# Side-chain choices in a minibinder for a PadR family regulator

The target was a PadR family transcriptional regulator from *Cupriavidus*.

Target sequence: MRSRVNHQPPYSVASDMKRQFLGLLARVYVMQFAMEVPATVAMLAEMLMDYGFQVDIGSVRPLLRALQMEGYLESVLRDGIGRVYLLTELGREELATSRTRIDELYRRLHNPVAETVAMAPATVSHT

Starting binder sequence: MQELMDRVVELARRIKASGDEEEKRRLRREAYQTLFDLVARAFDEGAADELREFAEEIRRRSSDGLGQHLAAVAYLGDEFMQ

Backbone model:
Amino acid sequence: MRSRVNHQPPYSVASDMKRQFLGLLARVYVMQFAMEVPATVAMLAEMLMDYGFQVDIGSVRPLLRALQMEGYLESVLRDGIGRVYLLTELGREELATSRTRIDELYRRLHNPVAETVAMAPATVSHT
Amino acid sequence: MQELMDRVVELARRIKASGDEEEKRRLRREAYQTLFDLVARAFDEGAADELREFAEEIRRRSSDGLGQHLAAVAYLGDEFMQ
């Protein structure tokens, strides 16, 4: 007896993975933006939209709340501006870890392991 | 997937050629959105090798920051699918 594995709704695993992938990117981008400048939720939403995210203030607020609860963001009231979000010291550490992983992946893509092994003429050749 | 890859390349070319900052912003948004759809399509089709090859092609064609960023997003999408 076989269950109907492909009777699932038209949703695909790729749609779930796209959502998870974009969620991870959005967290990294928000932490980066908040490190660069104290930002309101509206500013953060606009910055994310500039990078292709389809978000609005309503969808960004839960992300900011989660980052605050994890200790990565804090917020303060600024006269004439409203509530702005700032990256905490813990958030700076988390962002640095995330950026290091991205840099490692980027370095590997520049110099695949096989190409790295085959790369330099020996120093002998050009002395 | 080829249609999405071609679209990203065309958008990158138009961004580089544009002298209008508002047009550049609009085209960048569209390029990133198209790239996000390409990653999703690659997962649906099991086409991780094709996505990786595209990321390398974009990196080779582009020396500017936008092209490098688009390539990095494509590579991260491929890695995330693994």

All structures and effects on binding described here were predicted by a computer model, and none was measured in a laboratory.

## Binder helix 4 and the end of helix 2

The first variant carried Asp78Val, at a position in binder helix 4 that had no steady contact with the target. The predicted effect was large and positive, and this variant became the baseline. Val78 made no steady contact either, but elsewhere binder Arg29 gained a hydrogen bond to the backbone of target Met49, while binder Phe43 and Val73 reached target Lys18 and Leu25, respectively. Removing the charge may have helped the helices settle, although no local contact explained the gain.

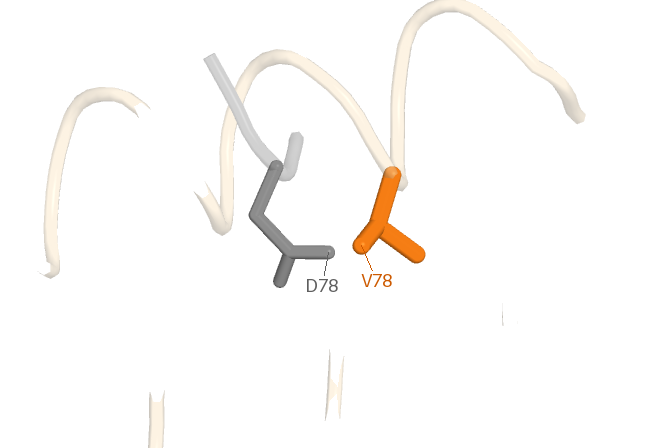
Asp78Val, with the old side chain in gray and the new one in orange; target residues, blue in close-ups, are too distant to appear here. Here and below, any dashes link polar atoms that lie close in one sampled model; some don't hold up in repeat predictions, and the text doesn't count them.

His69Phe replaced a helix 4 histidine that only grazed target Tyr51 in the baseline. Its predicted effect was strongly negative. The binder could no longer be placed on the target with confidence. His69 had formed a hydrogen bond with target Tyr29 in the starting design, so the site may favor a polar ring over a larger, nonpolar one.

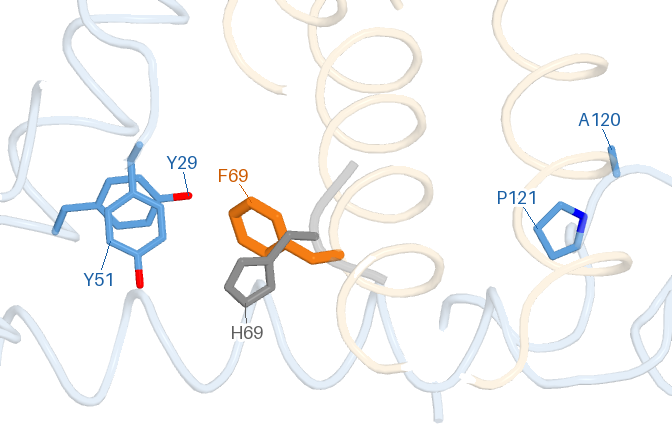
His69Phe beside target Tyr29, Tyr51, Ala120 and Pro121.

In helix 2, Phe43Val removed a ring that lay against target Met17, Lys18 and Phe21. A large negative effect was predicted. Val43 kept only Met17, and despite some new contacts elsewhere, binder Val73, Tyr75 and Leu76 each lost packing. Valine was probably too short to fill the space, leaving the binder seated differently.

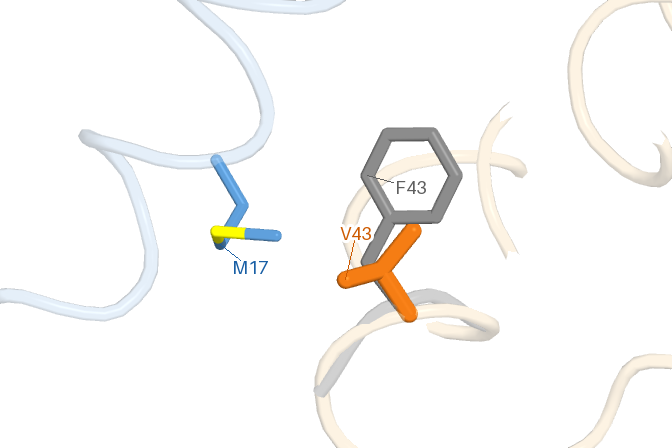
Phe43Val near target Met17, with the old binder laid onto the new pose.

The opposite exchange, Val73Phe, enlarged a helix 4 side chain that rested on target Phe21 and Leu25. The predicted effect was again strongly negative, and no reliable pose emerged. Valine likely fitted a tight hydrophobic space in which an aromatic ring would hold the proteins apart.

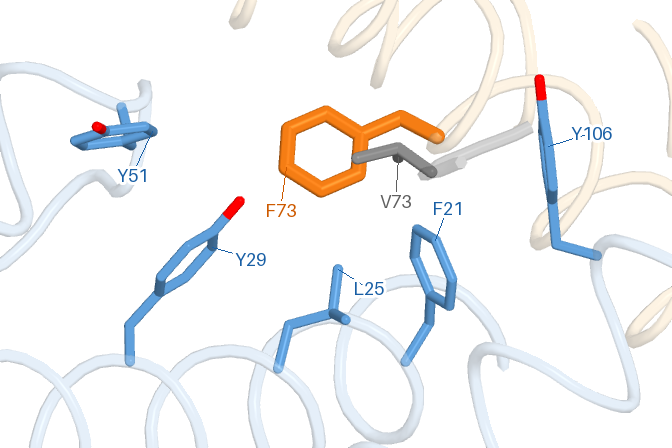
Val73Phe among target Phe21, Leu25, Tyr29, Tyr51 and Tyr106.

His69Val put a small, branched side chain in place of the histidine near target Tyr51. This had a large negative predicted effect. Val69 made only glancing contact with target Tyr29. Since both a larger and a smaller nonpolar residue fared poorly, histidine's polarity or particular shape seemed more important than its sparse contacts implied.

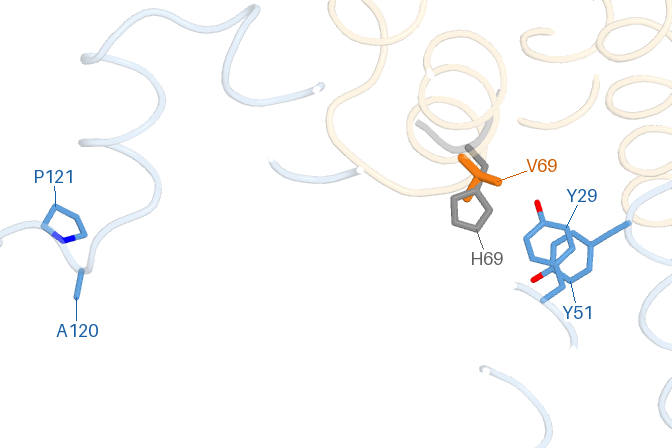
His69Val with target Tyr29, Tyr51, Ala120 and Pro121.

## The face of binder helix 2

Asp37Met replaced an aspartate that formed a salt bridge with target Lys18. The predicted effect was roughly neutral, so the baseline kept Asp37. Met37 found no steady partner, and packing elsewhere showed both gains and losses. The bridge may have contributed little, as often happens when water competes for charged groups.

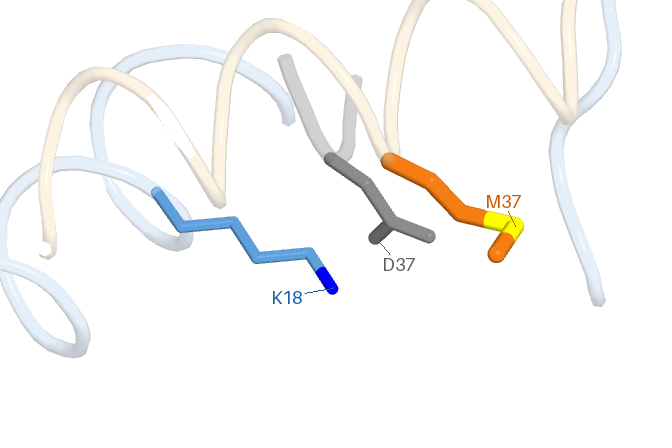
Asp37Met next to target Lys18.

Tyr32Glu + Ala40Glu changed two binder residues together: Tyr32 had leaned on target Tyr51, and Ala40 on target Lys18. For the pair, the predicted effect was strongly negative. The complex had no confident arrangement. Lost aromatic packing or the cost of burying a carboxylate could have been responsible, but neither mutation was examined alone.

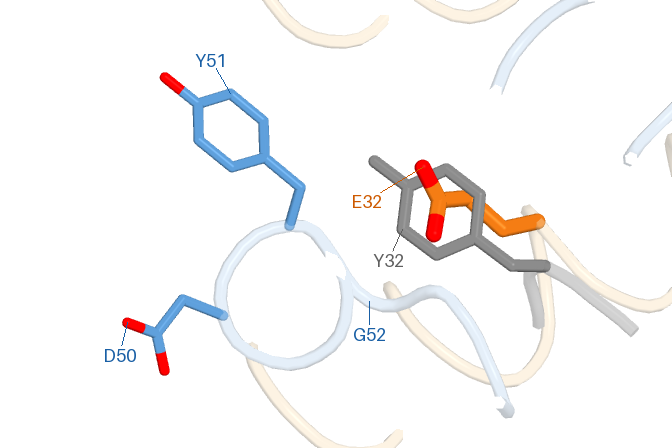
Tyr32Glu beside target Asp50, Tyr51 and Gly52.

Phe36Arg altered a ring nestled against target Leu22, Leu25, Gly52 and Phe53. The model predicted a large negative effect and gave no dependable pose. Arginine is flexible and charged, and probably could not stand in for a flat hydrocarbon ring on this largely nonpolar surface.

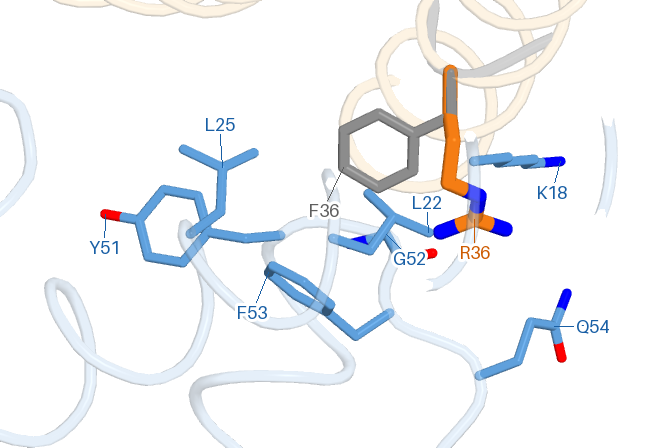
Phe36Arg laid onto the earlier design's pose, with target residues including Leu22, Leu25, Gly52 and Phe53.

Farther along the helix, Asp44Val changed a residue that touched target Ala14. Its predicted effect was negligible, and it was not carried forward. Val44 still touched Ala14, although binder Phe43 and Tyr75 lost some packing. In this baseline, the position apparently did not need a charge.

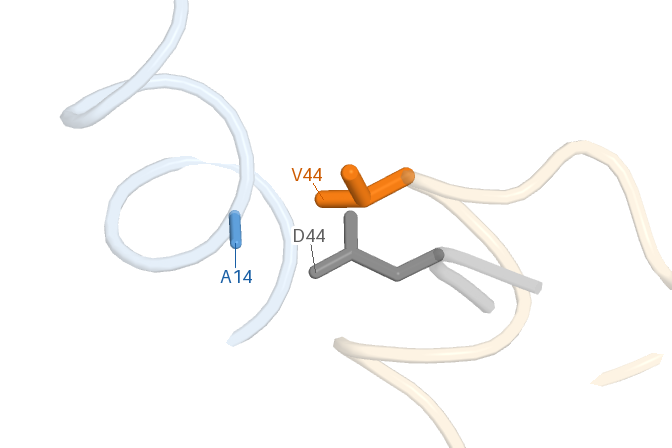
Asp44Val alongside target Ala14.

## Packing surfaces across both helices

Near the binder's C terminus, Phe80Asp replaced a ring that contacted target Met17, Gln20, Phe21 and Leu24. The predicted effect was large and negative. The binder's position became uncertain, plausibly because a short, charged side chain could neither cover this mostly hydrophobic patch nor easily shed its water there.

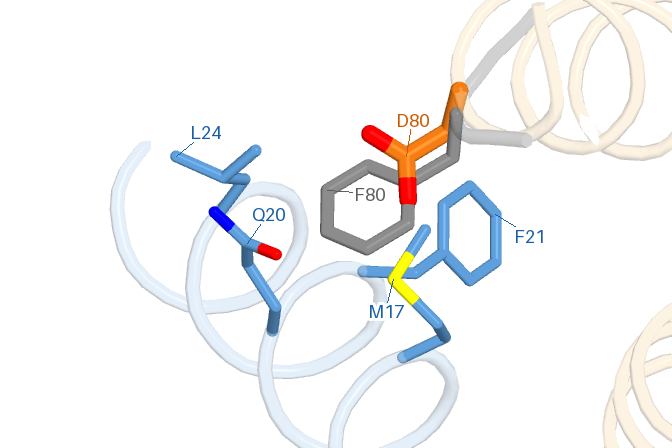
Phe80Asp facing target Met17, Gln20, Phe21 and Leu24.

Gln33Ala shortened a helix 2 side chain that lay against target Gly52. Here the predicted effect was positive, and Ala33 joined Val78 in the baseline. Alanine only brushed Gly52, while binder Arg29 lost its hydrogen bond to target Met49 and binder Val73 lost contact with target Leu25. The contacts did not explain the improvement; alanine's strong preference for helices may have contributed.

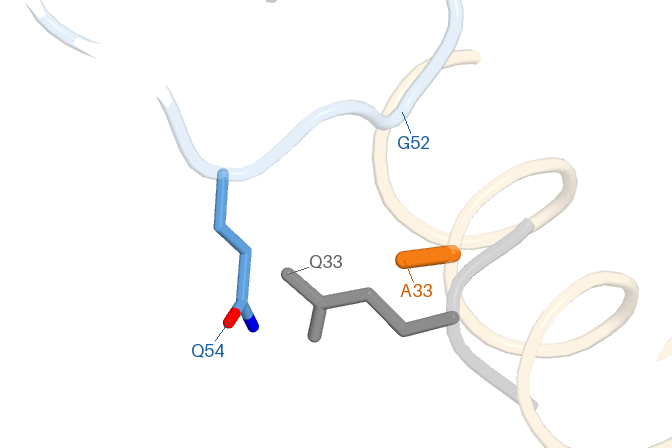
Gln33Ala near target Gly52 and Gln54.

In helix 4, Ala72Leu lengthened a residue that sat against target Tyr106. A positive effect was predicted, and the baseline took on Leu72. The leucine kept the same partner, while binder Arg59 lost contact with target His110. Leucine probably covered more of the tyrosine ring, improving an existing hydrophobic contact.

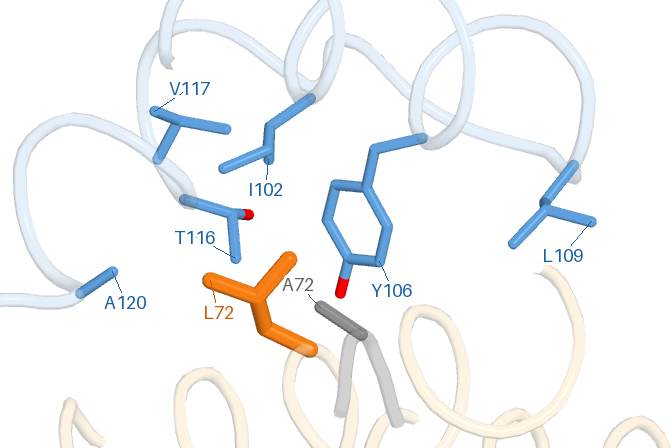
Ala72Leu with nearby target residues, including Ile102, Tyr106 and Leu109.

Phe36Arg + Phe43Ala replaced two rings of helix 2. In this baseline, Phe36 contacted target Leu22, Leu25 and Tyr51 through Phe53, and Phe43 contacted target Ala14, Met17, Lys18 and Phe21. The combined predicted effect was strongly negative, with no trustworthy pose. Phe36Arg alone had done the same to an earlier baseline, so the separate cost of Phe43Ala could not be judged.

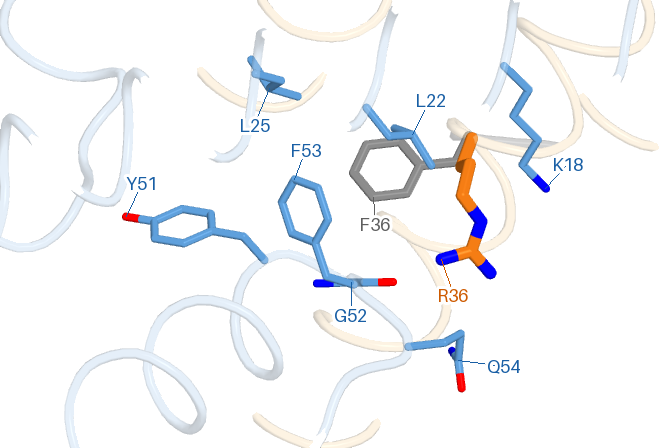
Phe36Arg from the paired variant, laid onto the earlier design's pose near target Leu22, Leu25 and Tyr51 through Gln54.

## The acidic patch and the target helix bearing Lys18

Arg29Trp exchanged a binder arginine that formed salt bridges with target Glu46 and Asp50 and also lay against target Met49. The predicted effect proved large and negative. Trp29 rested on target Gly52 and Gln54 instead, and binder Arg25 lost its own bridge to Glu46. The new packing apparently could not make up for lost charge pairing at this acidic patch.

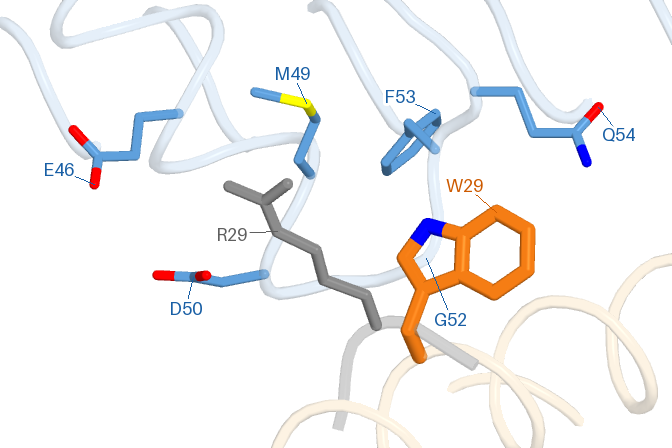
Arg29Trp with target Glu46, Met49, Asp50 and Gly52 through Gln54.

Ala40Ile enlarged the binder alanine that touched target Lys18. This gave a strongly negative predicted effect. Ile40 kept Lys18 and reached target Ala14, but binder Phe43 lost target Lys18 and Phe21, and binder Asp44 lost Ala14. Isoleucine branches close to the backbone, and bulk in that place may have disturbed its neighbors one helical turn away.

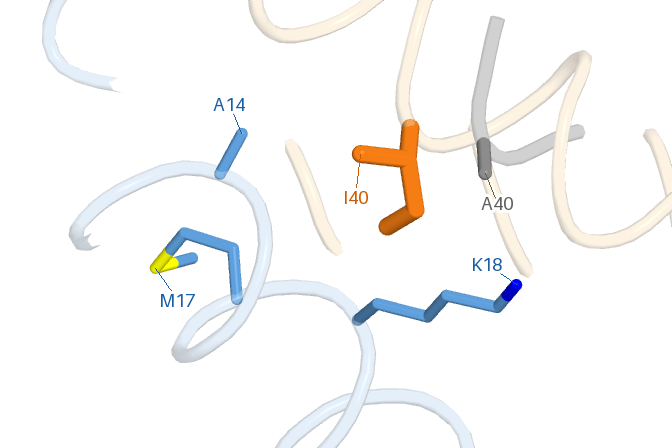
Ala40Ile beside target Ala14, Met17 and Lys18.

Phe80Trp enlarged the binder ring that covered target Met17, Gln20, Phe21 and Leu24. Although the exchange was conservative, its predicted effect was large and negative. Trp80 no longer touched Leu24, and binder Phe43 again lost target Lys18 and Phe21. Together with Phe80Asp, this suggested that the site favored both the nonpolar character and the size of phenylalanine.

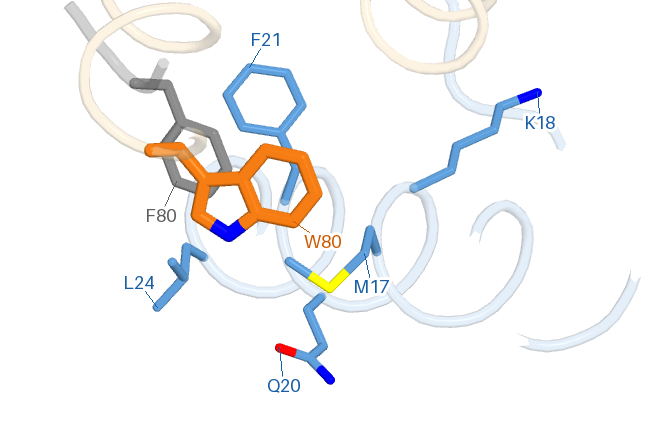
Phe80Trp among target Met17, Lys18, Gln20, Phe21 and Leu24.

Ala40Phe + Glu79Ala changed one residue in each contacting helix: Ala40 had touched target Lys18, and Glu79 target Leu105. The predicted effect was positive, and both mutations entered the baseline. Phe40 spanned target Lys18, Phe21 and Leu22, while Ala79 stayed against Leu105. Binder Phe36 gained target Phe21, binder Arg59 regained target His110, and binder Phe80 lost target Met17. Binder Asp44 left target Ala14 and took over the Lys18 salt bridge from binder Asp37. A flat ring may have reached surface that isoleucine could not, and removing a charge beside Leu105 may also have helped, but no variant separated these contributions.

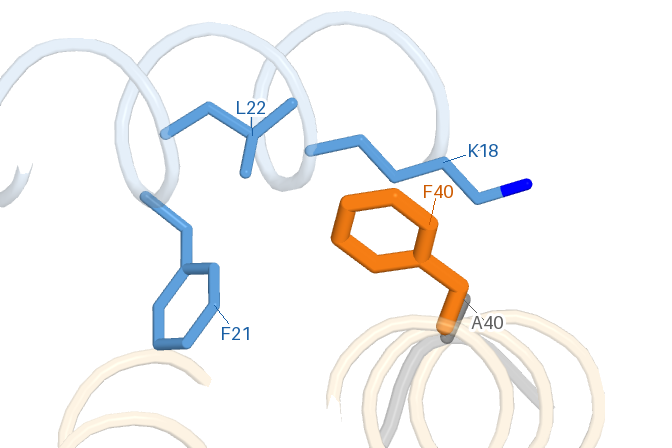
Ala40Phe against target Lys18, Phe21 and Leu22.

## The interface as a whole

The best design carried Gln33Ala + Ala40Phe + Ala72Leu + Asp78Val + Glu79Ala. Relative to the start, their combined predicted effect was large and positive, and the interface was modelled with confidence.

Final binder sequence: MQELMDRVVELARRIKASGDEEEKRRLRREAYATLFDLVFRAFDEGAADELREFAEEIRRRSSDGLGQHLALVAYLGVAFMQ

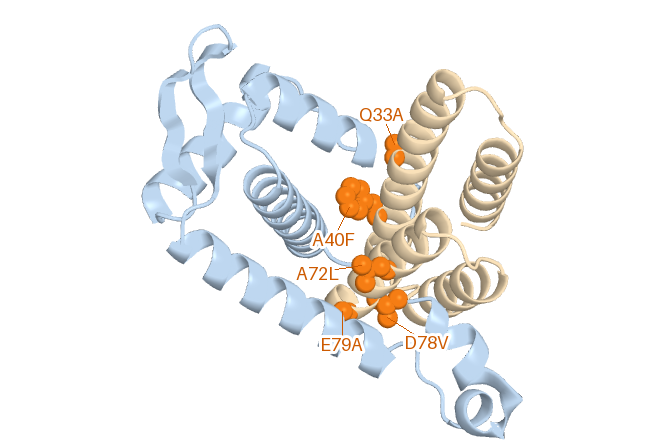
The final complex, with the target in pale blue, the binder in pale orange and the side chains that differ from the start as orange spheres.

The predictions favored a closely fitted hydrophobic core around target Phe21, carried by binder Phe36, Phe43 and Phe80, with Leu76 packed alongside and a compact valine at position 73. Around that core, they favored binder Arg29, accompanied by Arg25, opposite target Glu46 and Asp50, binder His69 near target Tyr29, and binder Leu72 against target Tyr106. They also preferred alanine at binder position 33, valine over aspartate at 78, and Phe40 with Ala79 as a pair. Binder positions 37 and 44 each tolerated a nonpolar replacement.

The binder changes that the predictions disfavored were charge in place of the rings at 36 or 80, paired glutamates at 32 and 40, nonpolar replacements for His69, and tryptophan in place of Arg29. Hydrophobic character alone was not enough: valine at 43, isoleucine at 40, phenylalanine at 73 and tryptophan at 80 were all predicted to be much worse, suggesting that each side chain also had to match the shape of its site.